# Design review: a minibinder against an EspA/EspE-like domain

The binder covered a largely helical surface formed by two stretches of the target, one at its N-terminus and one far along the chain. Small alanine and glycine residues lay there among larger hydrophobic side chains, bordered by polar groups. The target was the ESX-1 secretion-associated protein EspA/EspE-like domain-containing protein from Mycobacteriaceae, and the binder had 67 residues.

Target sequence: MSVVDAFLSTWARARASFGEGIPQDGGGLDHSARLESLRDEVESATPGSDWTGAGAEGYRDRNARQARALGALADLDRRLAAEVDRSAAVVAAGRRELDAVRQWVLDAAATTPETPAGQQMLWPVISKGAGEVAEIIQRSHSDLAAIAARMRTLGAEYEELGRSAR

Starting binder: MSKKEKKKFKYAITLEIMAATSSKKEVLKWAFEHYDDDDDDRADFLEAFREYYPDDPELEAAIEEAL

Folding the sequences together gives this model.
Amino acid sequence: MSVVDAFLSTWARARASFGEGIPQDGGGLDHSARLESLRDEVESATPGSDWTGAGAEGYRDRNARQARALGALADLDRRLAAEVDRSAAVVAAGRRELDAVRQWVLDAAATTPETPAGQQMLWPVISKGAGEVAEIIQRSHSDLAAIAARMRTLGAEYEELGRSAR
Amino acid sequence: MSKKEKKKFKYAITLEIMAATSSKKEVLKWAFEHYDDDDDDRADFLEAFREYYPDDPELEAAIEEAL
Repeated sequence: MSVVDAFLSTWARARASFGEGIPQDGGGLDHSARLESLRDEVESATPGSDWTGAGAEGYRDRNARQARALGALADLDRRLAAEVDRSAAVVAAGRRELDAVRQWVLDAAATTPETPAGQQMLWPVISKGAGEVAEIIQRSHSDLAAIAARMRTLGAEYEELGRSAR
Repeated sequence: MSKKEKKKFKYAITLEIMAATSSKKEVLKWAFEHYDDDDDDRADFLEAFREYYPDDPELEAAIEEAL
């Protein structure tokens, strides 16, 4: 087995961890436009200031709370969709960067004789290529972990909003 | 990740590739040629090498001979 073949075997395992196909974007999770429309409907159903008394004030207070909850929910949906989009971008960038490292190693190998001296000349290329693969994995993992942490925080905010709206 | 943890991961990937194609002594020869004698990176690489082959008397003997 050549040193290039060993590199490509390790690279392929790294590349597989980024998956294939088009990452799903956040568009299917973003209901903010519909929620804002519902908020506007609740606000338009609120009686004007010329309707007075305890009943009218109670109705206005409930409508204001419902409108705020719908707006808050729209904001949460928008933020969640953005995190899904960020995740997709991290994966796409990792794939592109890994593919570039592979091509760089192959280009160097193509200009190197298949002699013991030529194989020794490839060791610095392979070492640098291995370092690039490691950096891409580490950075992508760190970015995805930060995204996951923010999505967990959003989950808690959704739960708090549900309690407050009751 | 810390700077040290990032280096260890890099060395683990490098060792996986080199161990598939070379003997322990060949990898050590490369390491001593690649890193300067007082290079902290050499010590860190050798630590990763020991972790890749845990409890390996052949590796320890080879390191002792190279030092």

Every structure and binding outcome here came from computation, not experiment. Each trial made two swaps in the template, meaning the best design up to that point, so neither swap could be judged alone.

## Trial 1: F9Y and E16F

In the binder's first helix, Phe9 packed against target Ala134, Ile137 and Gln138, while Glu16 touched target Thr10 and formed a salt bridge with Arg13. Compared with the template, the variant showed a large loss of predicted affinity and was dropped. No reliable pose emerged. Phenylalanine cannot form that salt bridge, and the tyrosine hydroxyl may have suited its largely nonpolar patch poorly.

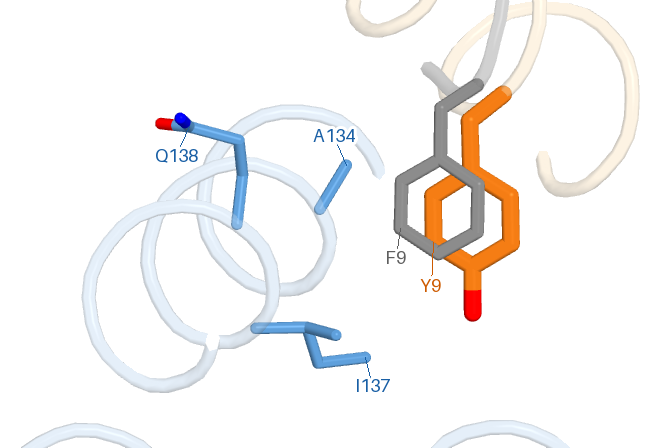
F9Y beside target Ala134, Ile137 and Gln138, with the old side chain gray, the new one orange and target residues blue. Each close-up shows one of several predicted models, with close polar atoms joined by dashes; only those that persist from model to model count as bonds in the text.

## Trial 2: M18L and L67Q

Binder Met18, also in the first helix, rested on target Trp123; the terminal Leu67 had no lasting target contact. The pair was predicted to favor binding and entered the template. Leu18 kept the tryptophan contact, Gln67 stayed uninvolved, and binder Thr14 and Trp30 gained contacts with target Ser127. The less flexible leucine may have seated the helix better.

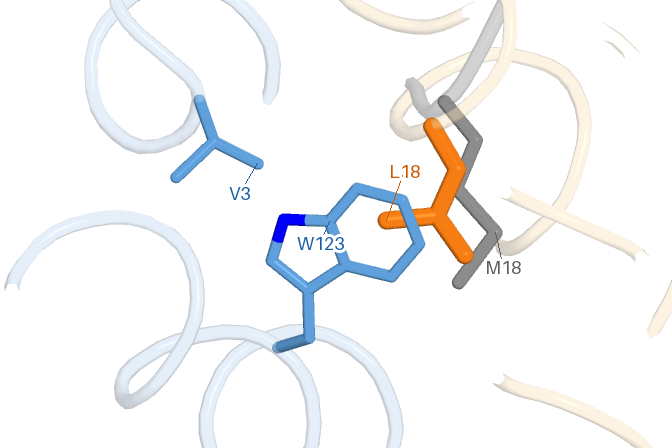
M18L with target Val3 and Trp123.

## Trial 3: F9M and K10H

Binder Phe9 covered target Ala134, Ile137 and Gln138, and its neighbor Lys10 lay against target Gly131. Modelling suggested better binding, and both swaps were kept. Met9 retained all three partners. His10 packed on target Ala130 and Gly131 and hydrogen-bonded to the backbone of Ser127 and Gly131. Glycine leaves the backbone accessible, which probably suited a compact polar ring.

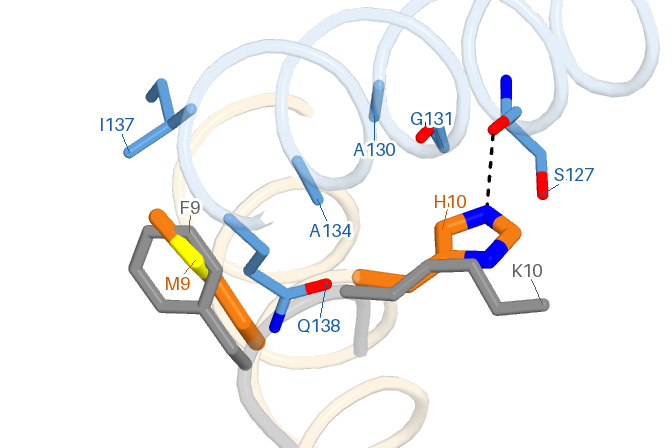
K10H and F9M with target Ser127, Ala130, Gly131, Ala134, Ile137 and Gln138.

## Trial 4: K6D and A20L

In the first helix, binder Lys6 leaned on target Gln138, and Ala20 grazed target Met1 and Ala6. Predicted affinity fell far below the template's, and the swaps were discarded. Asp6 made a backbone hydrogen bond with Gln138 but lost the packing, while Leu20 reached target Ala6. Binder His10 lost its bond to target Gly131, perhaps because the helix had shifted.

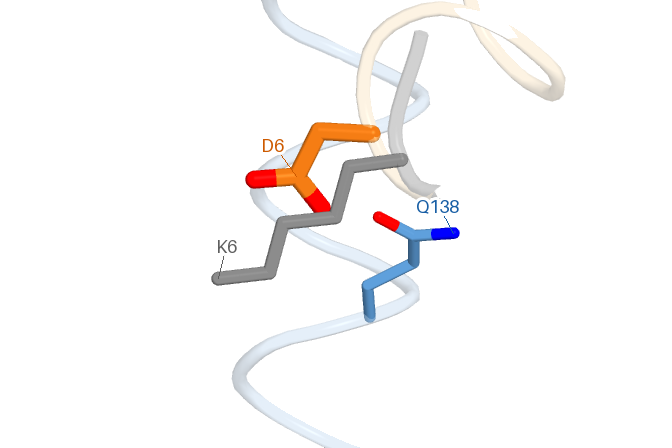
K6D beside target Gln138.

## Trial 5: T14V and L18F

Binder Thr14 touched target Ser127, and Leu18 touched target Trp123. These swaps were roughly neutral for predicted binding, so the template stood. Val14 kept the serine contact, suggesting that the threonine hydroxyl was dispensable. Phe18 spread across target Val3, Trp123 and Ile126, but the wider contact brought no evident net benefit.

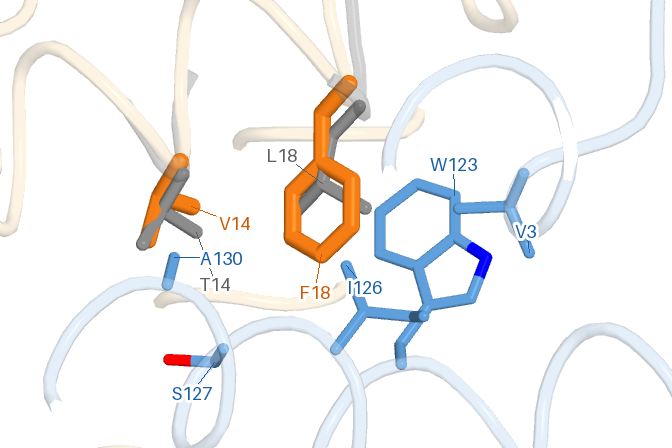
L18F and T14V with target Val3, Trp123, Ile126, Ser127 and Ala130.

## Trial 6: I13V and I17L

Midway along the first helix, binder Ile13 met target Ala130 and Ala134, while Ile17 nestled among target Ala6, Phe7, Thr10 and Ile126. The calculations pointed to much poorer binding, and neither swap was kept. The binder could not be placed confidently. Valine shortens the reach and leucine moves the branch point, so this patch may have demanded shape as well as hydrophobicity.

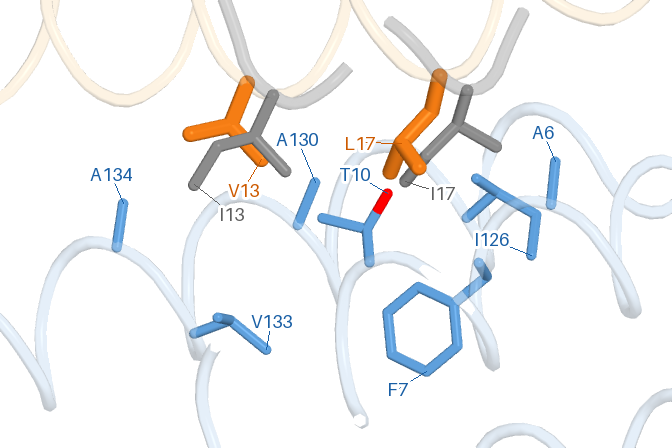
I17L and I13V with target Ala6, Phe7, Thr10, Ile126, Ala130, Val133 and Ala134.

## Trial 7: I17R and T21S

Binder Ile17 bridged the two target stretches, and Thr21, a turn later, contacted target Met1 and Val3. Against the template, this variant suffered a steep predicted loss of affinity and was set aside. Its pose was uncertain. Arginine probably brought a long, charged side chain into a mostly nonpolar site, while serine removed a methyl group useful for packing.

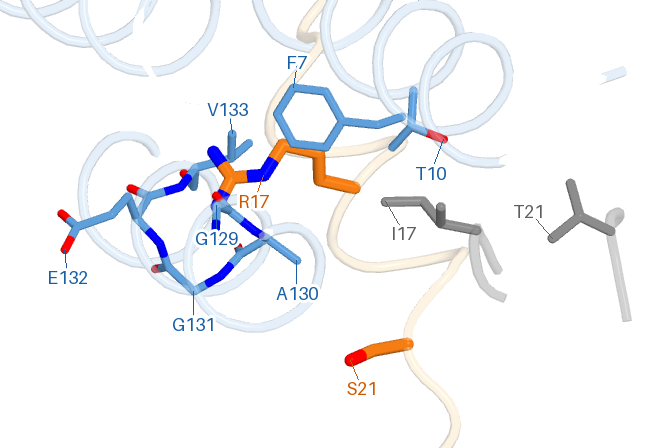
I17R and T21S laid onto the template's pose, with target residues including Phe7, Thr10, Ala130 and Val133.

## Trial 8: M9Q and I17F

Binder Met9 lay on target Ala134, Ile137 and Gln138; Ile17 occupied the site around target Phe7 and Ile126. The combination was predicted to be strongly unfavorable for binding and was rejected. No dependable complex was obtained. Glutamine may have been too polar for its patch, or phenylalanine too bulky for the space isoleucine had filled.

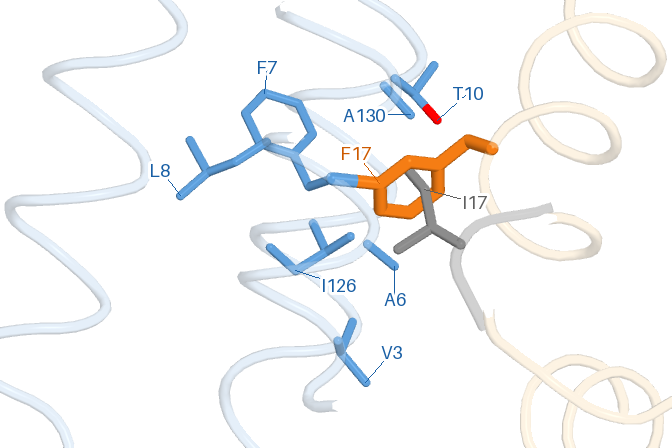
I17F among target residues including Ala6, Phe7, Thr10 and Ile126.

## Trial 9: H10N and T14H

Binder His10 bonded to the backbone of target Ser127 and Gly131, with Thr14 also against Ser127. Modelling indicated far weaker binding, leaving the template unchanged. Without a trustworthy pose the cause was uncertain, but asparagine may have lacked the ring's reach, and histidine may have crowded position 14.

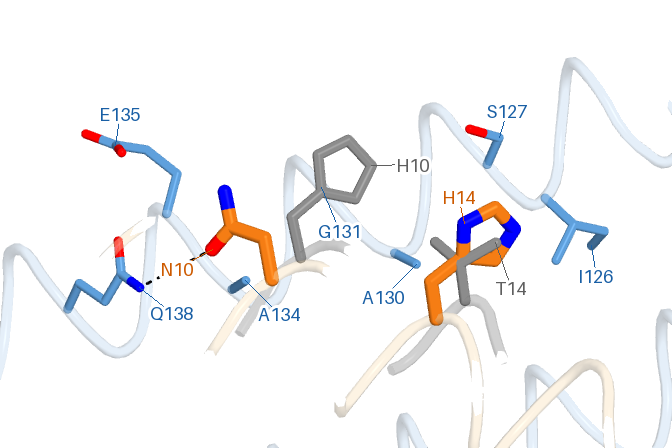
H10N and T14H with target residues including Ser127, Ala130 and Gly131.

## Trial 10: I13L and E26M

Binder Ile13 packed on target Ala130 and Ala134, while Glu26, in the second helix, only brushed target Trp123. The variant gained predicted affinity over the template and replaced it. Leu13 contacted target Val133 and Ala134, and Met26 lightly touched target Gln120 and Trp123. Leucine's more distant branch may have fitted better, though removing a charge near the tryptophan could also have helped.

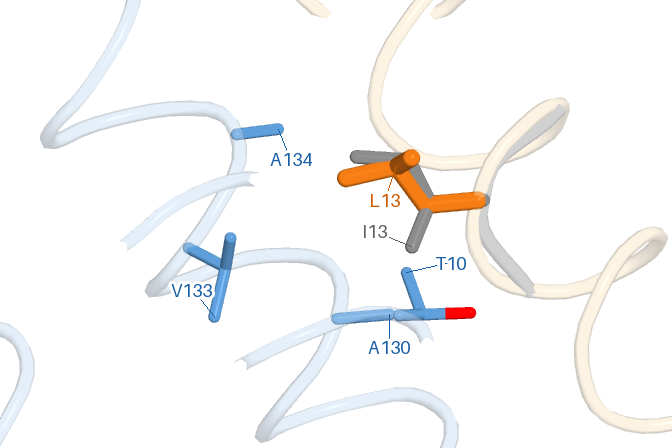
I13L with target Thr10, Ala130, Val133 and Ala134.

## Trial 11: H10N and M26I

Binder His10 now bonded to the backbone of target Ser127 and packed on Ala130 and Gly131; Met26 skimmed target Gln120 and Trp123. The swaps were highly unfavorable for predicted binding and were not retained. Ile26 packed on Trp123, but Asn10 kept only Gly131. Binder Glu16 and Thr21 also lost their packing on target Thr10 and Met1, respectively. Losing the histidine anchor plausibly loosened the helix.

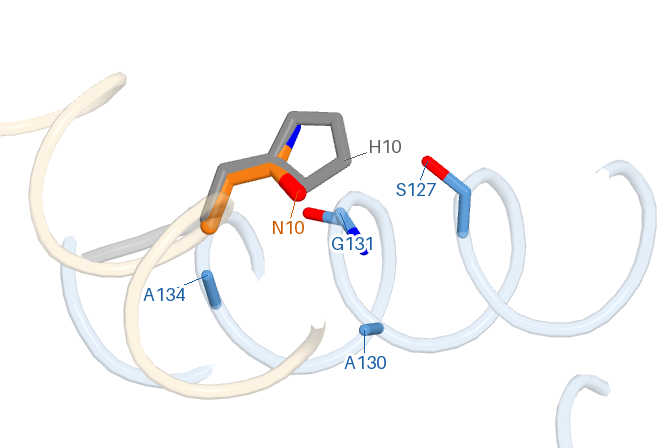
H10N with target Ser127, Ala130, Gly131 and Ala134.

## Trial 12: K6L and E16D

Binder Lys6 touched target Gln138. Glu16 packed on and hydrogen-bonded to target Thr10, besides pairing with Arg13. The model suggested poorer binding, so the template remained. Leu6 moved to target Ala134 and Glu135, while Asp16 scarcely reached Thr10 and lost both polar interactions. Aspartate kept the charge but was apparently too short.

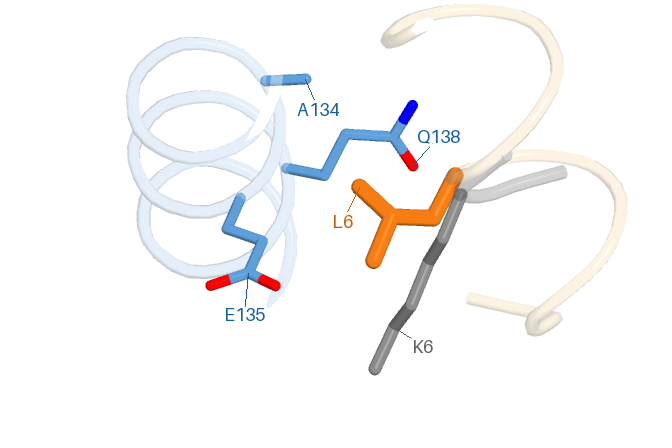
K6L with target Ala134, Glu135 and Gln138.

## Trial 13: E16A and S22D

Binder Glu16 engaged target Thr10 and Arg13, and Ser22, in the loop after the first helix, lay against target Trp123. Predicted affinity dropped sharply relative to the template, and the pair was abandoned. No convincing pose was found. Alanine could supply neither of glutamate's polar interactions, and aspartate may have been unwelcome against the tryptophan ring.

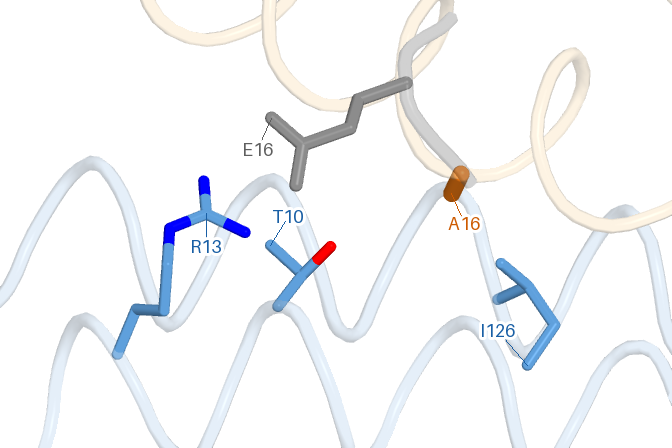
E16A laid onto the template's pose, with target Thr10, Arg13 and Ile126.

## Trial 14: L13I and L18I

Binder Leu13 contacted target Val133 and Ala134, and Leu18 contacted target Trp123. The swaps were predicted to harm binding greatly, and both leucines stayed. Ile13 returned to target Ala130 and Ala134, and Ile18 still met Trp123, but binder Glu16 lost its hydrogen bond and packing with target Thr10. Branching close to the backbone may have altered how the helix sat.

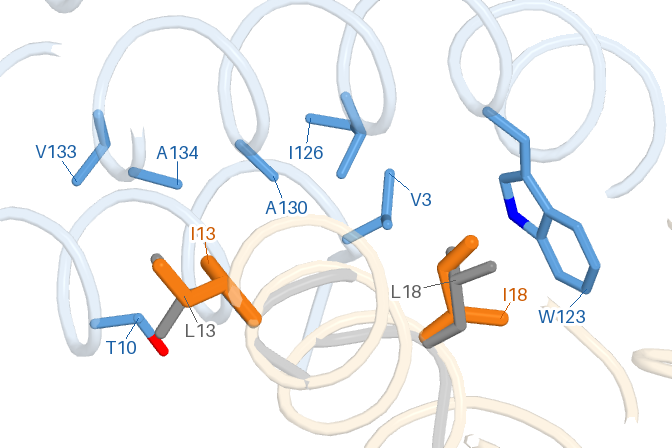
L13I and L18I with target residues including Thr10, Trp123, Ala130, Val133 and Ala134.

## Trial 15: L13W and S22R

Binder Leu13 sat against target Val133 and Ala134, and Ser22 against target Trp123. Computation suggested much weaker binding, and the template was retained. The binder's placement was unreliable. Both replacements were much larger and may have held the surfaces apart.

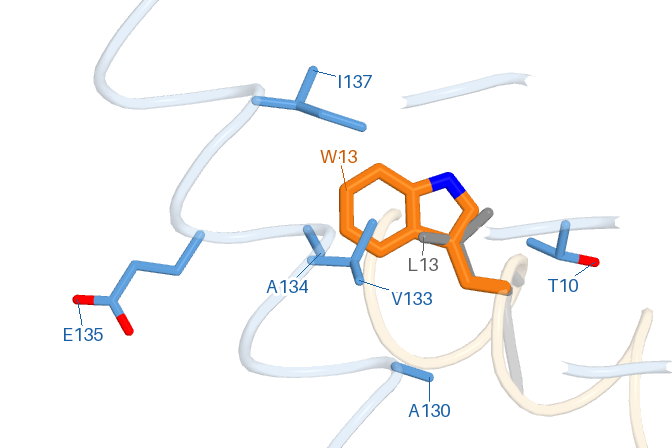
L13W laid onto the template's pose, with target residues including Ala130, Val133, Ala134 and Ile137.

## Trial 16: L18M and H34S

Binder Leu18 packed on target Trp123, while His34, in the second helix, made glancing contact with target Pro124. The variant lost predicted affinity compared with the template and was not kept. Met18 still touched Trp123, but binder Val27 no longer did, and Ser34 had no persistent partner. This agreed with a preference for leucine over methionine at 18, without isolating it.

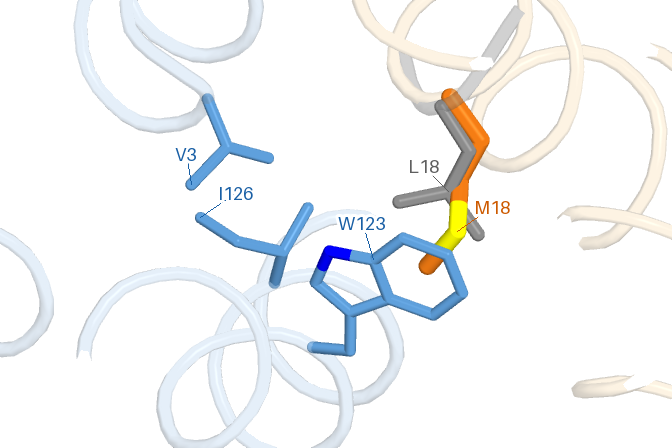
L18M with target Val3, Trp123 and Ile126.

## The resulting design

The best design came from trial 10 and carried F9M, K10H, I13L, M18L, E26M and L67Q. It had a confidently modelled interface and was predicted to bind far better than the start.

Final binder: MSKKEKKKMHYALTLEILAATSSKKMVLKWAFEHYDDDDDDRADFLEAFREYYPDDPELEAAIEEAQ

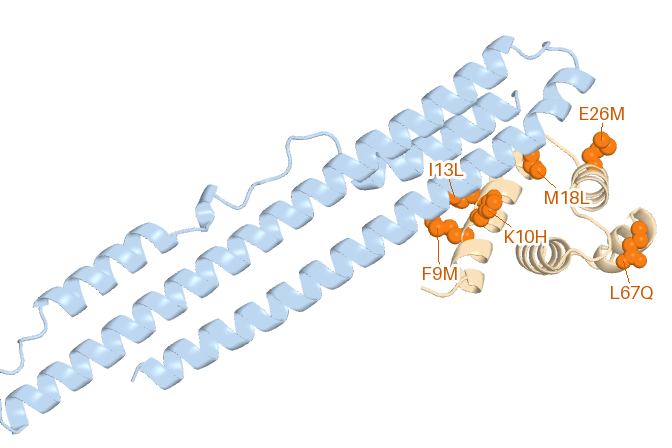
The whole final complex, with the target pale blue, the binder pale orange and side chains changed from the start as orange spheres.

## What this target wants

The predictions favored a closely fitting first helix, although every preference rested on paired swaps. Its hydrophobic face had binder Met9 on target Ala134, Ile137 and Gln138, Leu13 on target Val133 and Ala134, and Ile17 between the two target stretches. Every variant replacing Ile17 fared much worse. Target Trp123 was surrounded by binder Leu18, Ser22, Val27 and Trp30, with phenylalanine apparently tolerated at 18.

Polar contacts seemed to need the right reach: histidine at binder position 10 for the backbone of target Ser127, and glutamate at 16 for target Thr10 and Arg13. Position 14 accommodated small threonine or valine side chains, while binder Lys6 and Thr21 packed at the edges.

The predictions argued against shortening binder residue 10 or 16, adding polar groups at 9, reshaping 17, using a smaller or much bulkier residue at 13, and placing charge at 22. Even conservative swaps accompanied large predicted losses, so matching shape appeared to matter as much as matching chemistry.